# Side-chain replacements in a minibinder against a Chromatiaceae FAD/FMN-containing dehydrogenase

A helical phenylalanine, surrounded by methionines, valine and proline, marks the site on the target, an FAD/FMN-containing dehydrogenase from Chromatiaceae. The binder is a helical, 64-residue minibinder. All structures and binding effects described here are computed, not measured.

Target sequence: MPSSFTLLPLMLPALAGTAELQVGDTAPALSLNDQHDTARTTLSVSRFLLFSADKDGSNLADAVLEGQTGETMEQAGIAYVADISAMPAMVTKMFAMPKLRKRPYPVLLGRAAEDTMNLPRQAGQVTVIELNGESVASIAFMSDVSALRARLGLTA

Starting binder: SYEALFEGVKSPERLKELKELYAEKRVEFWKEMREEEPGGENFSDEYLEKKFNKLWRQFRKWDQ

In the starting model, the target's Phe95 meets the binder's Leu21 and Lys25 from helix 2 and Phe52, Leu55, Trp56 and Phe59 from helix 3. The binder's C-terminal end reaches the target's Lys55, Asn59 and Met87. Each variant is made from, and compared with, the incumbent, the leading design at that point.

## F59Q

Compared with the incumbent, the binder carrying F59Q shows essentially no change in predicted affinity. In helix 3, Phe59 lies against the target's Phe95; glutamine keeps that contact and adds Val91. An aromatic ring therefore seems dispensable here. The incumbent stays.

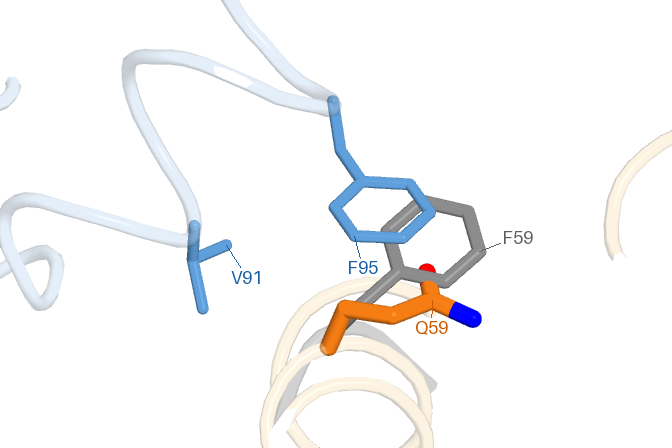
F59Q beside the target's Val91 and Phe95, with the old side chain in gray, the new one in orange and target residues in blue. In every panel, a dashed line is a polar contact in that particular model; a bond that most other predictions lack is treated as absent in the text.

## L55P

Of the incumbent and the L55P variant, the incumbent is by far the better predicted binder. Leu55 sits in helix 3 against the target's Met90, Val91 and Phe95, whereas the variant cannot be placed reliably. Proline probably both removes this nonpolar contact and distorts the helix.

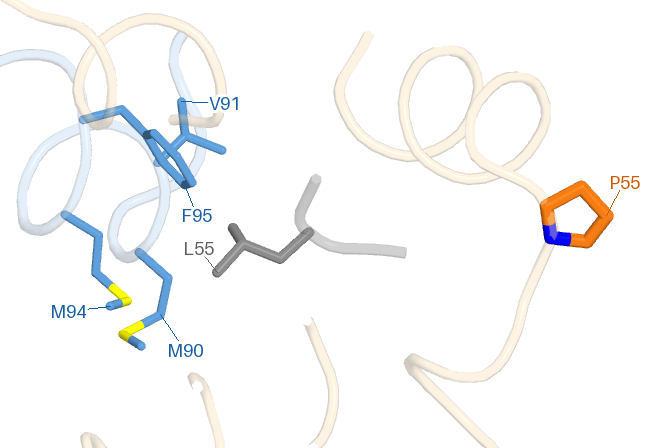
L55P, overlaid on the incumbent's pose, with the target's Met90, Val91, Met94 and Phe95.

## E28D/K54I

With E28D/K54I, the binder is expected to bind about as tightly. Either acid at position 28 in helix 2 only grazes the target's Met94, and neither residue at 54 in helix 3 makes lasting contact. The binder's Lys25 stops resting against Met94, apparently at little cost. Neither replacement is kept.

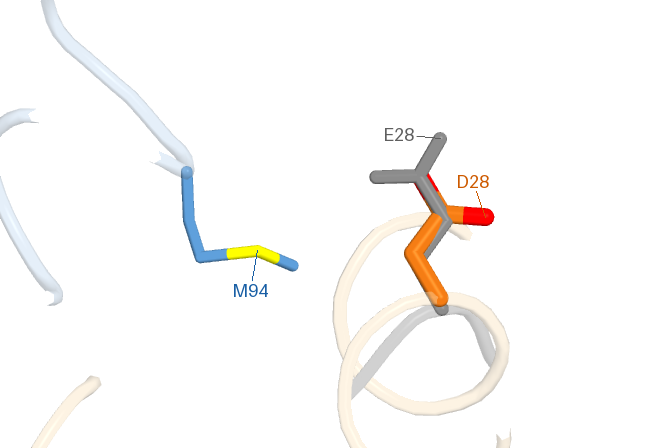
E28D near the target's Met94.

## F52I

After F52I, the binder is predicted to hold the target more loosely than the incumbent does. Phe52 in helix 3 touches the target's Phe95, but isoleucine merely brushes Met94. The binder's Leu55 also loses Val91 and Phe95, and its Phe29 loses Met90, suggesting that the ring supports neighbouring side chains. Phe52 remains.

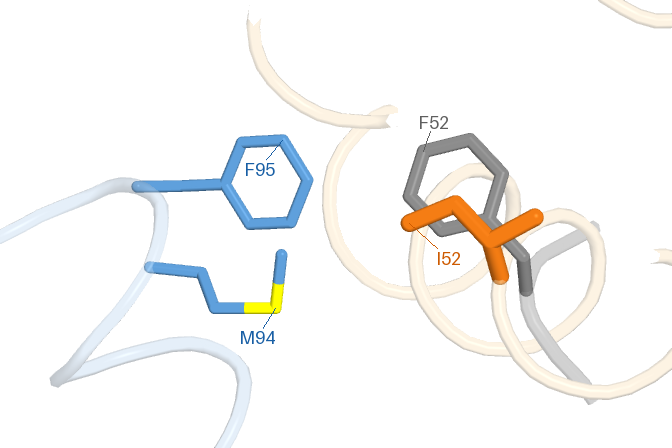
F52I with the target's Met94 and Phe95.

## D63E/Q64R

With D63E/Q64R introduced, predicted affinity holds about steady. Asp63, ending helix 3, skims the target's Lys99, while Glu63 forms a backbone hydrogen bond with Lys55. The terminal Gln64 hydrogen-bonds to the target's Asn59; arginine only grazes Lys55. The binder's Phe59 gains Val91. These exchanges may cancel or matter little, and the incumbent stands.

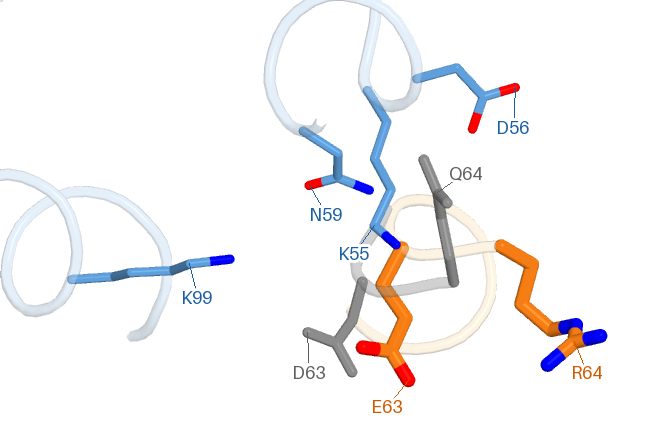
D63E/Q64R with the target's Lys55, Asp56, Asn59 and Lys99.

## F29I

F29I produces weaker predicted binding. Phe29 in helix 2 covers the target's Met90 and Met94, whereas isoleucine meets Met94 and Phe95. The binder's Lys25 loses its packing against Met94, although Phe59 gains Val91 and Asp63 gains a salt bridge to the target's Lys55. The smaller, β-branched side chain may suit this helix less well, and it is dropped.

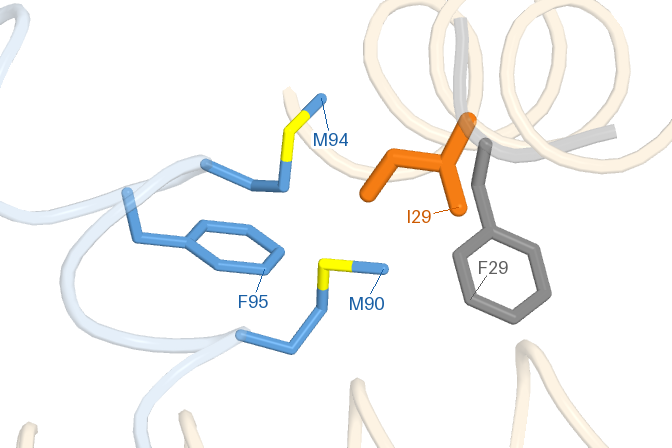
F29I with the target's Met90, Met94 and Phe95.

## L21A/K25R

Relative to the incumbent, L21A/K25R shows a predicted loss of affinity. Alanine does not reach the target's Phe95 as Leu21 does. Lys25 lies along Met94 and Phe95 and hydrogen-bonds to the Met94 backbone; arginine touches Phe95 and Pro98 but lacks that bond. The binder's Phe29 also loses Met90, and its Leu55 loses Val91. Either helix 2 replacement could be responsible, and neither is kept.

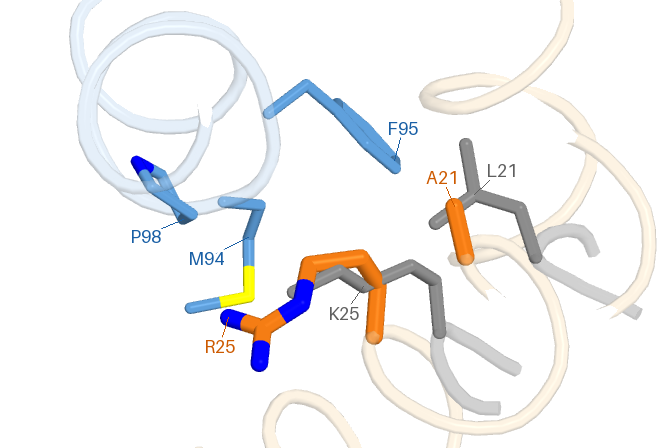
L21A/K25R with the target's Met94, Phe95 and Pro98.

## K25L/Q64W

Between the incumbent and K25L/Q64W, the prediction strongly favors the incumbent. The variant has no dependable binding geometry. Leucine cannot donate Lys25's hydrogen bond to the target's Met94, and tryptophan puts bulk where Gln64 bonds to the target's Asn59. The earlier tolerance of Q64R points toward position 25, though tryptophan may bring problems of its own.

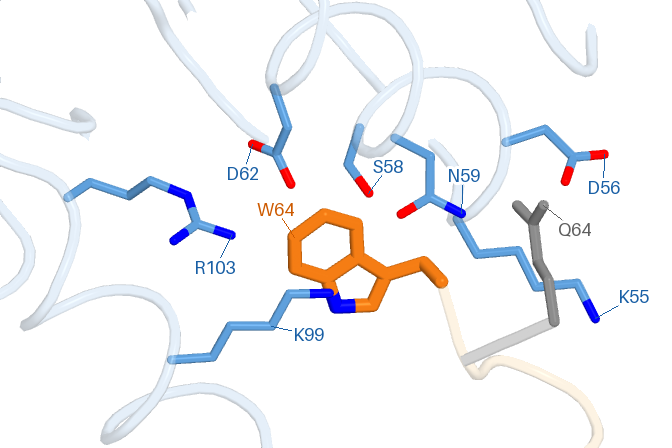
Q64W, overlaid on the incumbent's pose, with the target's Lys55, Asp56, Ser58, Asn59, Asp62, Lys99 and Arg103.

## K16A/E32Y

With K16A/E32Y, the binder is expected to bind more tightly. Both positions are in helix 2, and neither residue at 16 keeps contact with the target. Glu32 forms a salt bridge with the target's Lys93, while tyrosine lies against Met90 and Lys93. Covering nonpolar surface may be worth more than an exposed ion pair, although alanine could help by stabilizing the helix. This variant becomes the incumbent.

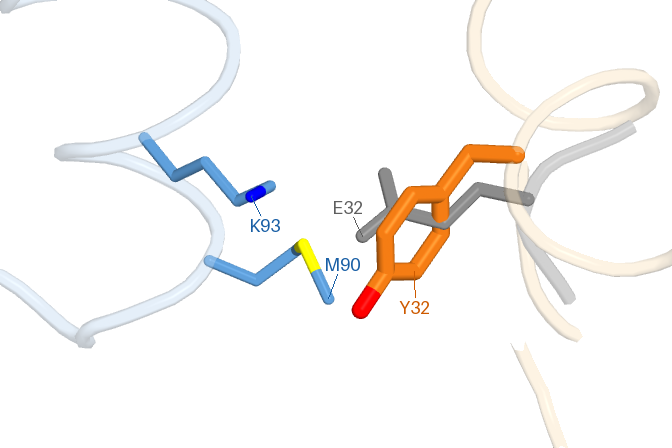
E32Y with the target's Met90 and Lys93.

## F29I

After F29I, now alongside Ala16 and Tyr32, the modelled hold on the target is looser than the incumbent's. Here Phe29 only grazes the target's Met94, while isoleucine contacts Met94 and Phe95, and the binder's Tyr32 gains Met94. However, the binder's Leu21 loses Phe95 and its Trp62 loses Pro88. Phe29, which stays, may matter more for positioning the helices than for direct contact.

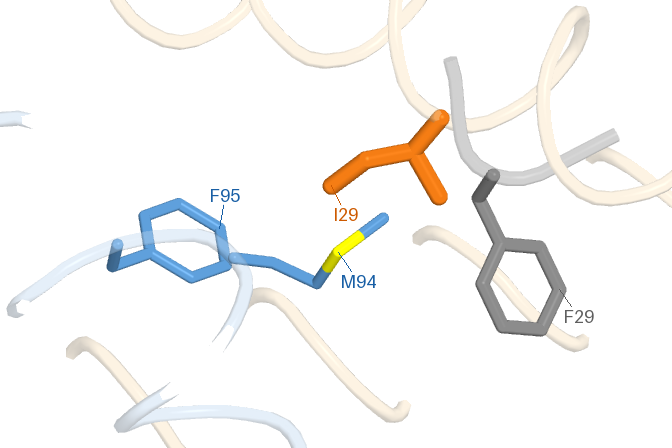
F29I with the target's Met94 and Phe95.

## L21K/Q58Y

With L21K/Q58Y introduced, predicted affinity falls. Lysine retains only a trace of Leu21's contact with the target's Phe95. In helix 3, Gln58 skims the target's Pro88 and Val91, whereas tyrosine settles against Pro88; the binder's Glu28 and Phe29 also gain Met94. Reduced coverage of Phe95 plausibly outweighs these additions, but the replacements are not tested separately. The incumbent remains.

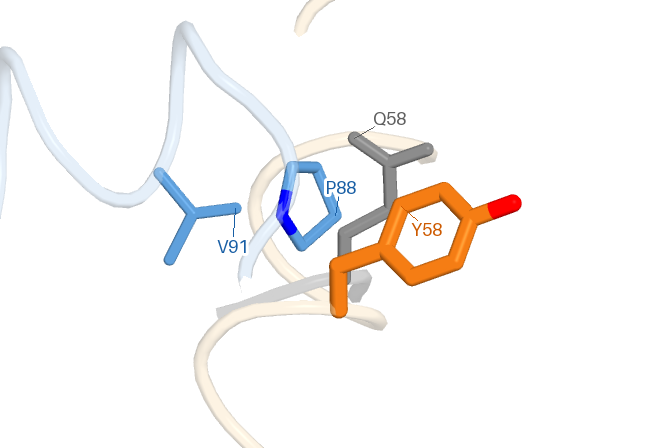
Q58Y with the target's Pro88 and Val91.

## F52L/D63E

F52L/D63E yields weaker predicted binding. In this background neither phenylalanine nor leucine at 52 stays in touch with the target. Glu63 keeps Asp63's backbone hydrogen bond to the target's Lys55 but not its salt bridge. The binder's Leu21 loses Phe95, and its Trp62 loses Pro88. Since D63E was tolerated earlier and F52I was not, lost support from Phe52 is the likelier cause. Both replacements are discarded.

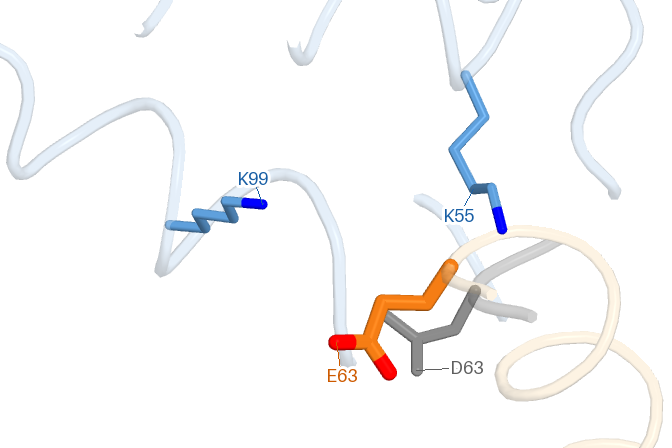
D63E with the target's Lys55 and Lys99.

## W62F

Compared with the incumbent, the binder carrying W62F shows a gain in predicted affinity. Near the end of helix 3, both rings lie against the target's loop residues Ala86, Met87 and Pro88. The unchanged contacts do not explain the gain, though the smaller ring may fit this nonpolar loop more easily. The variant becomes the incumbent, carrying K16A/E32Y/W62F.

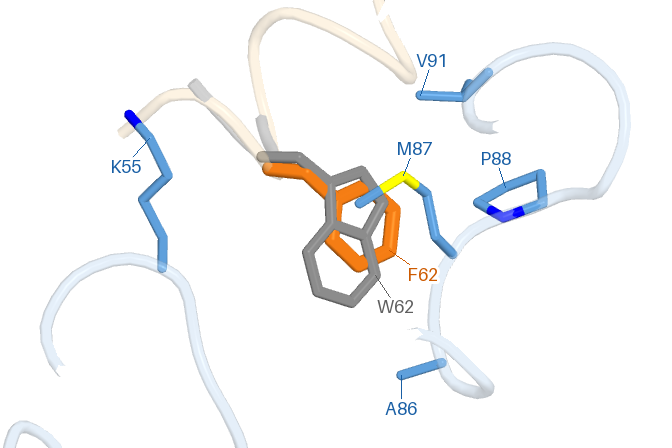
W62F with the target's Lys55, Ala86, Met87, Pro88 and Val91.

## Y32L

Of the incumbent and the Y32L variant, neither is clearly the better predicted binder. Leucine contacts the target's Met90 and Lys93 just as tyrosine does. This suggests that nonpolar contact matters more here than the ring or its hydroxyl. Tyr32 is retained.

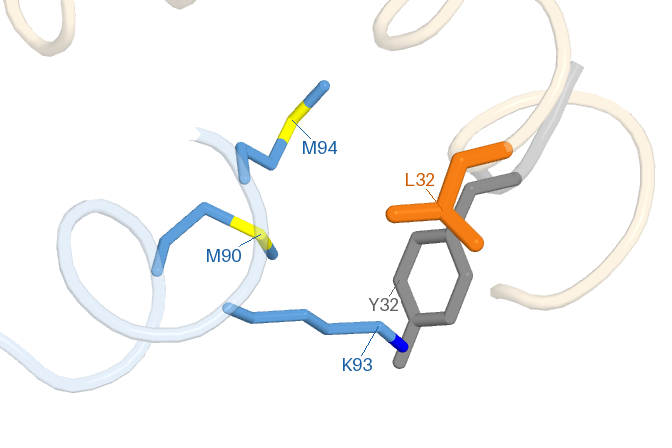
Y32L with the target's Met90, Lys93 and Met94.

## L55D

With L55D, the binder is expected to bind far less tightly. Leu55's contacts with the target's Met90, Val91 and Phe95 give way to a complex that cannot be modelled with confidence. Burying a short, charged side chain among these nonpolar residues is probably costly. Leucine stays.

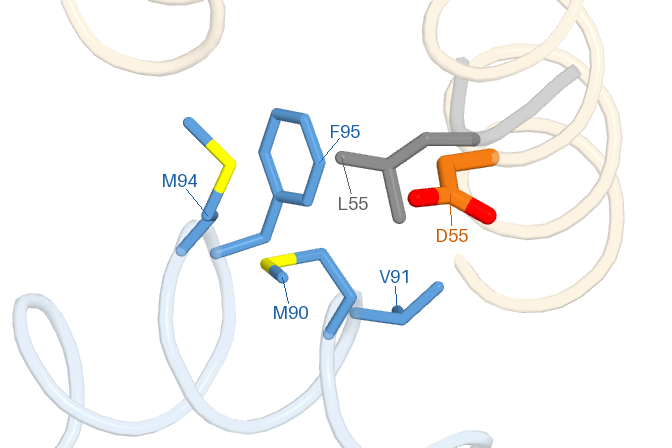
L55D with the target's Met90, Val91, Met94 and Phe95.

## E28D/D63F

After E28D/D63F, the binder is predicted to hold on more loosely than the incumbent. Position 28 still only grazes the target's Met94. Asp63 now just skims the target's Lys55, whereas phenylalanine rests against Lys55 and Met87. The binder's Leu55 gains Met94, but its Lys25 loses packing there and its Phe59 loses Val91. With E28D tolerated earlier, the new ring may be shifting the interface unfavorably. Neither replacement is adopted.

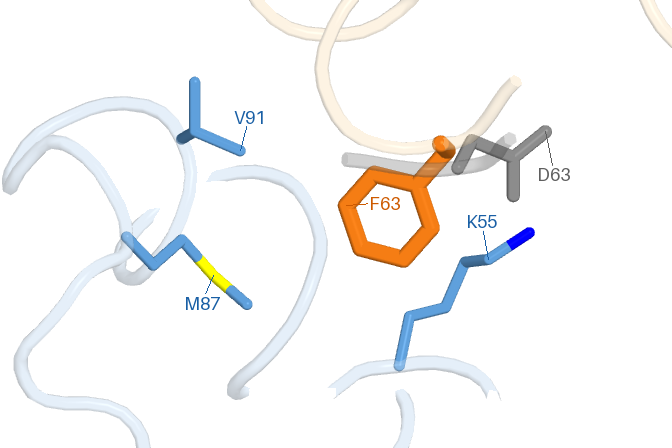
D63F with the target's Lys55, Met87 and Val91.

## L55P/F62R

With L55P/F62R introduced, predicted affinity falls sharply, and no reliable complex emerges. Proline removes the leucine facing the target's Met90, Val91 and Phe95, while arginine brings charge where Phe62 meets Ala86, Met87 and Pro88. L55P alone has a similarly large effect, so arginine's contribution is unknown. The incumbent stands.

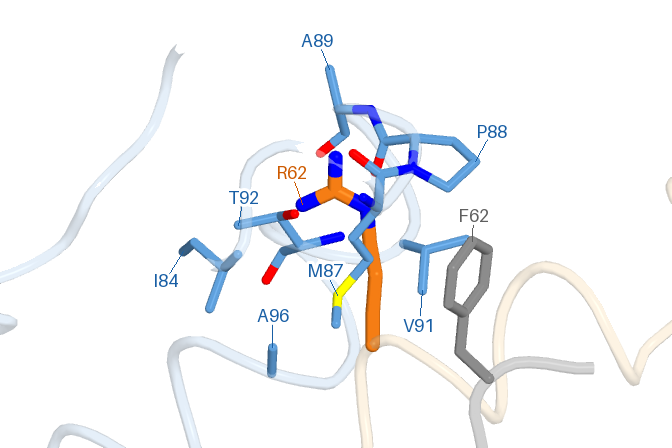
F62R, overlaid on the incumbent's pose, with the target's Ile84, Met87, Pro88, Ala89, Val91, Thr92 and Ala96.

## E28M/Y32W

E28M/Y32W gives weaker predicted binding. Methionine, like Glu28, hardly reaches the target's Met94. Tryptophan keeps Tyr32's contact with Met90 but loses Lys93, while the binder's Phe29 gains Met94. The larger ring may fit poorly where tyrosine and leucine span both residues, although a cost from E28M cannot be excluded. The pair is dropped.

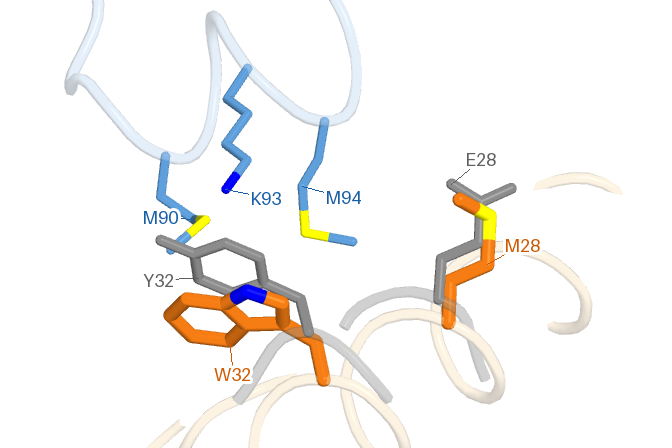
E28M/Y32W with the target's Met90, Lys93 and Met94.

## K25M/F59M

Relative to the incumbent, K25M/F59M shows a large predicted loss of affinity, with no trustworthy placement on the target. Methionine lacks the amine with which Lys25 bonds to the target's Met94 backbone, and the second replacement removes Phe59's ring from Val91 and Phe95. Given the tolerance of F59Q, position 25 is the likelier cause. The incumbent remains.

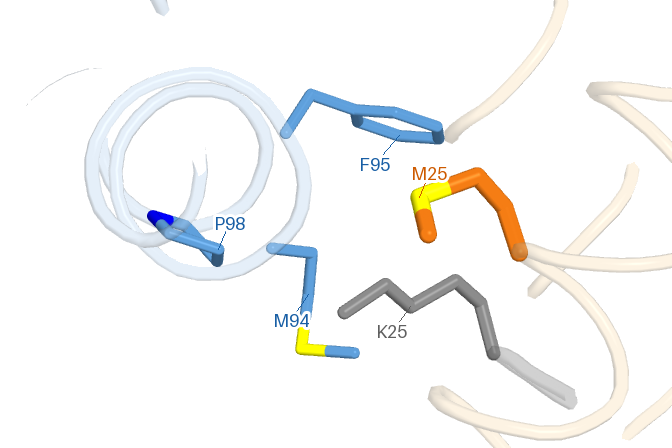
K25M with the target's Met94, Phe95 and Pro98.

## The final design and what the target favors

The best design carries K16A/E32Y/W62F. It is predicted to bind far better than the starting binder, and its interface is modelled with confidence.

Final binder: SYEALFEGVKSPERLAELKELYAEKRVEFWKYMREEEPGGENFSDEYLEKKFNKLWRQFRKFDQ

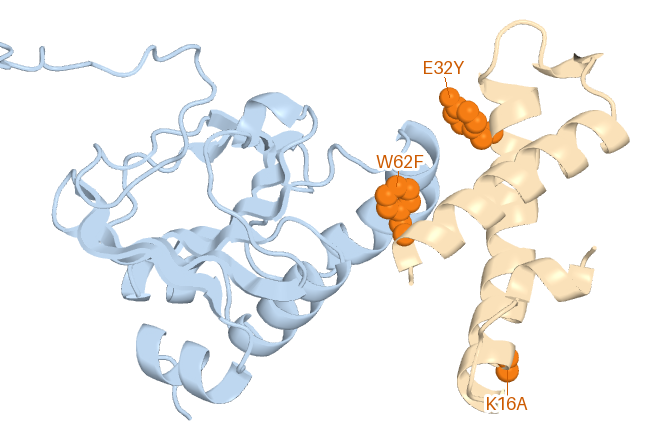
The final complex, with the target in pale blue, the binder in pale orange and side chains that differ from the start as orange spheres.

The predictions favor a largely nonpolar surface around the target's Met90, Val91, Met94 and Phe95. The binder's Leu55 is central, with Leu21, Trp56 and Phe59 also enclosing Phe95, though position 59 accepts glutamine and Trp56 is untested. Lys25 adds a hydrogen bond to the target's Met94 backbone. Every variant replacing Leu21 or Lys25 has lower predicted affinity, but each includes a second replacement.

At the edges, the predictions favor tyrosine or leucine at binder position 32, across the target's Met90 and Lys93, and phenylalanine over tryptophan at 62, against the Ala86–Pro88 loop. The binder's Phe29 and Phe52 appear worth keeping as supports even when they make little direct contact.

The predictions argue most strongly against proline or aspartate at binder position 55 and, with less certainty, against purely nonpolar side chains at 25. They also disfavor smaller aliphatic residues at 29 and 52, and possibly alanine or lysine at 21, tryptophan at 32 and phenylalanine at 63.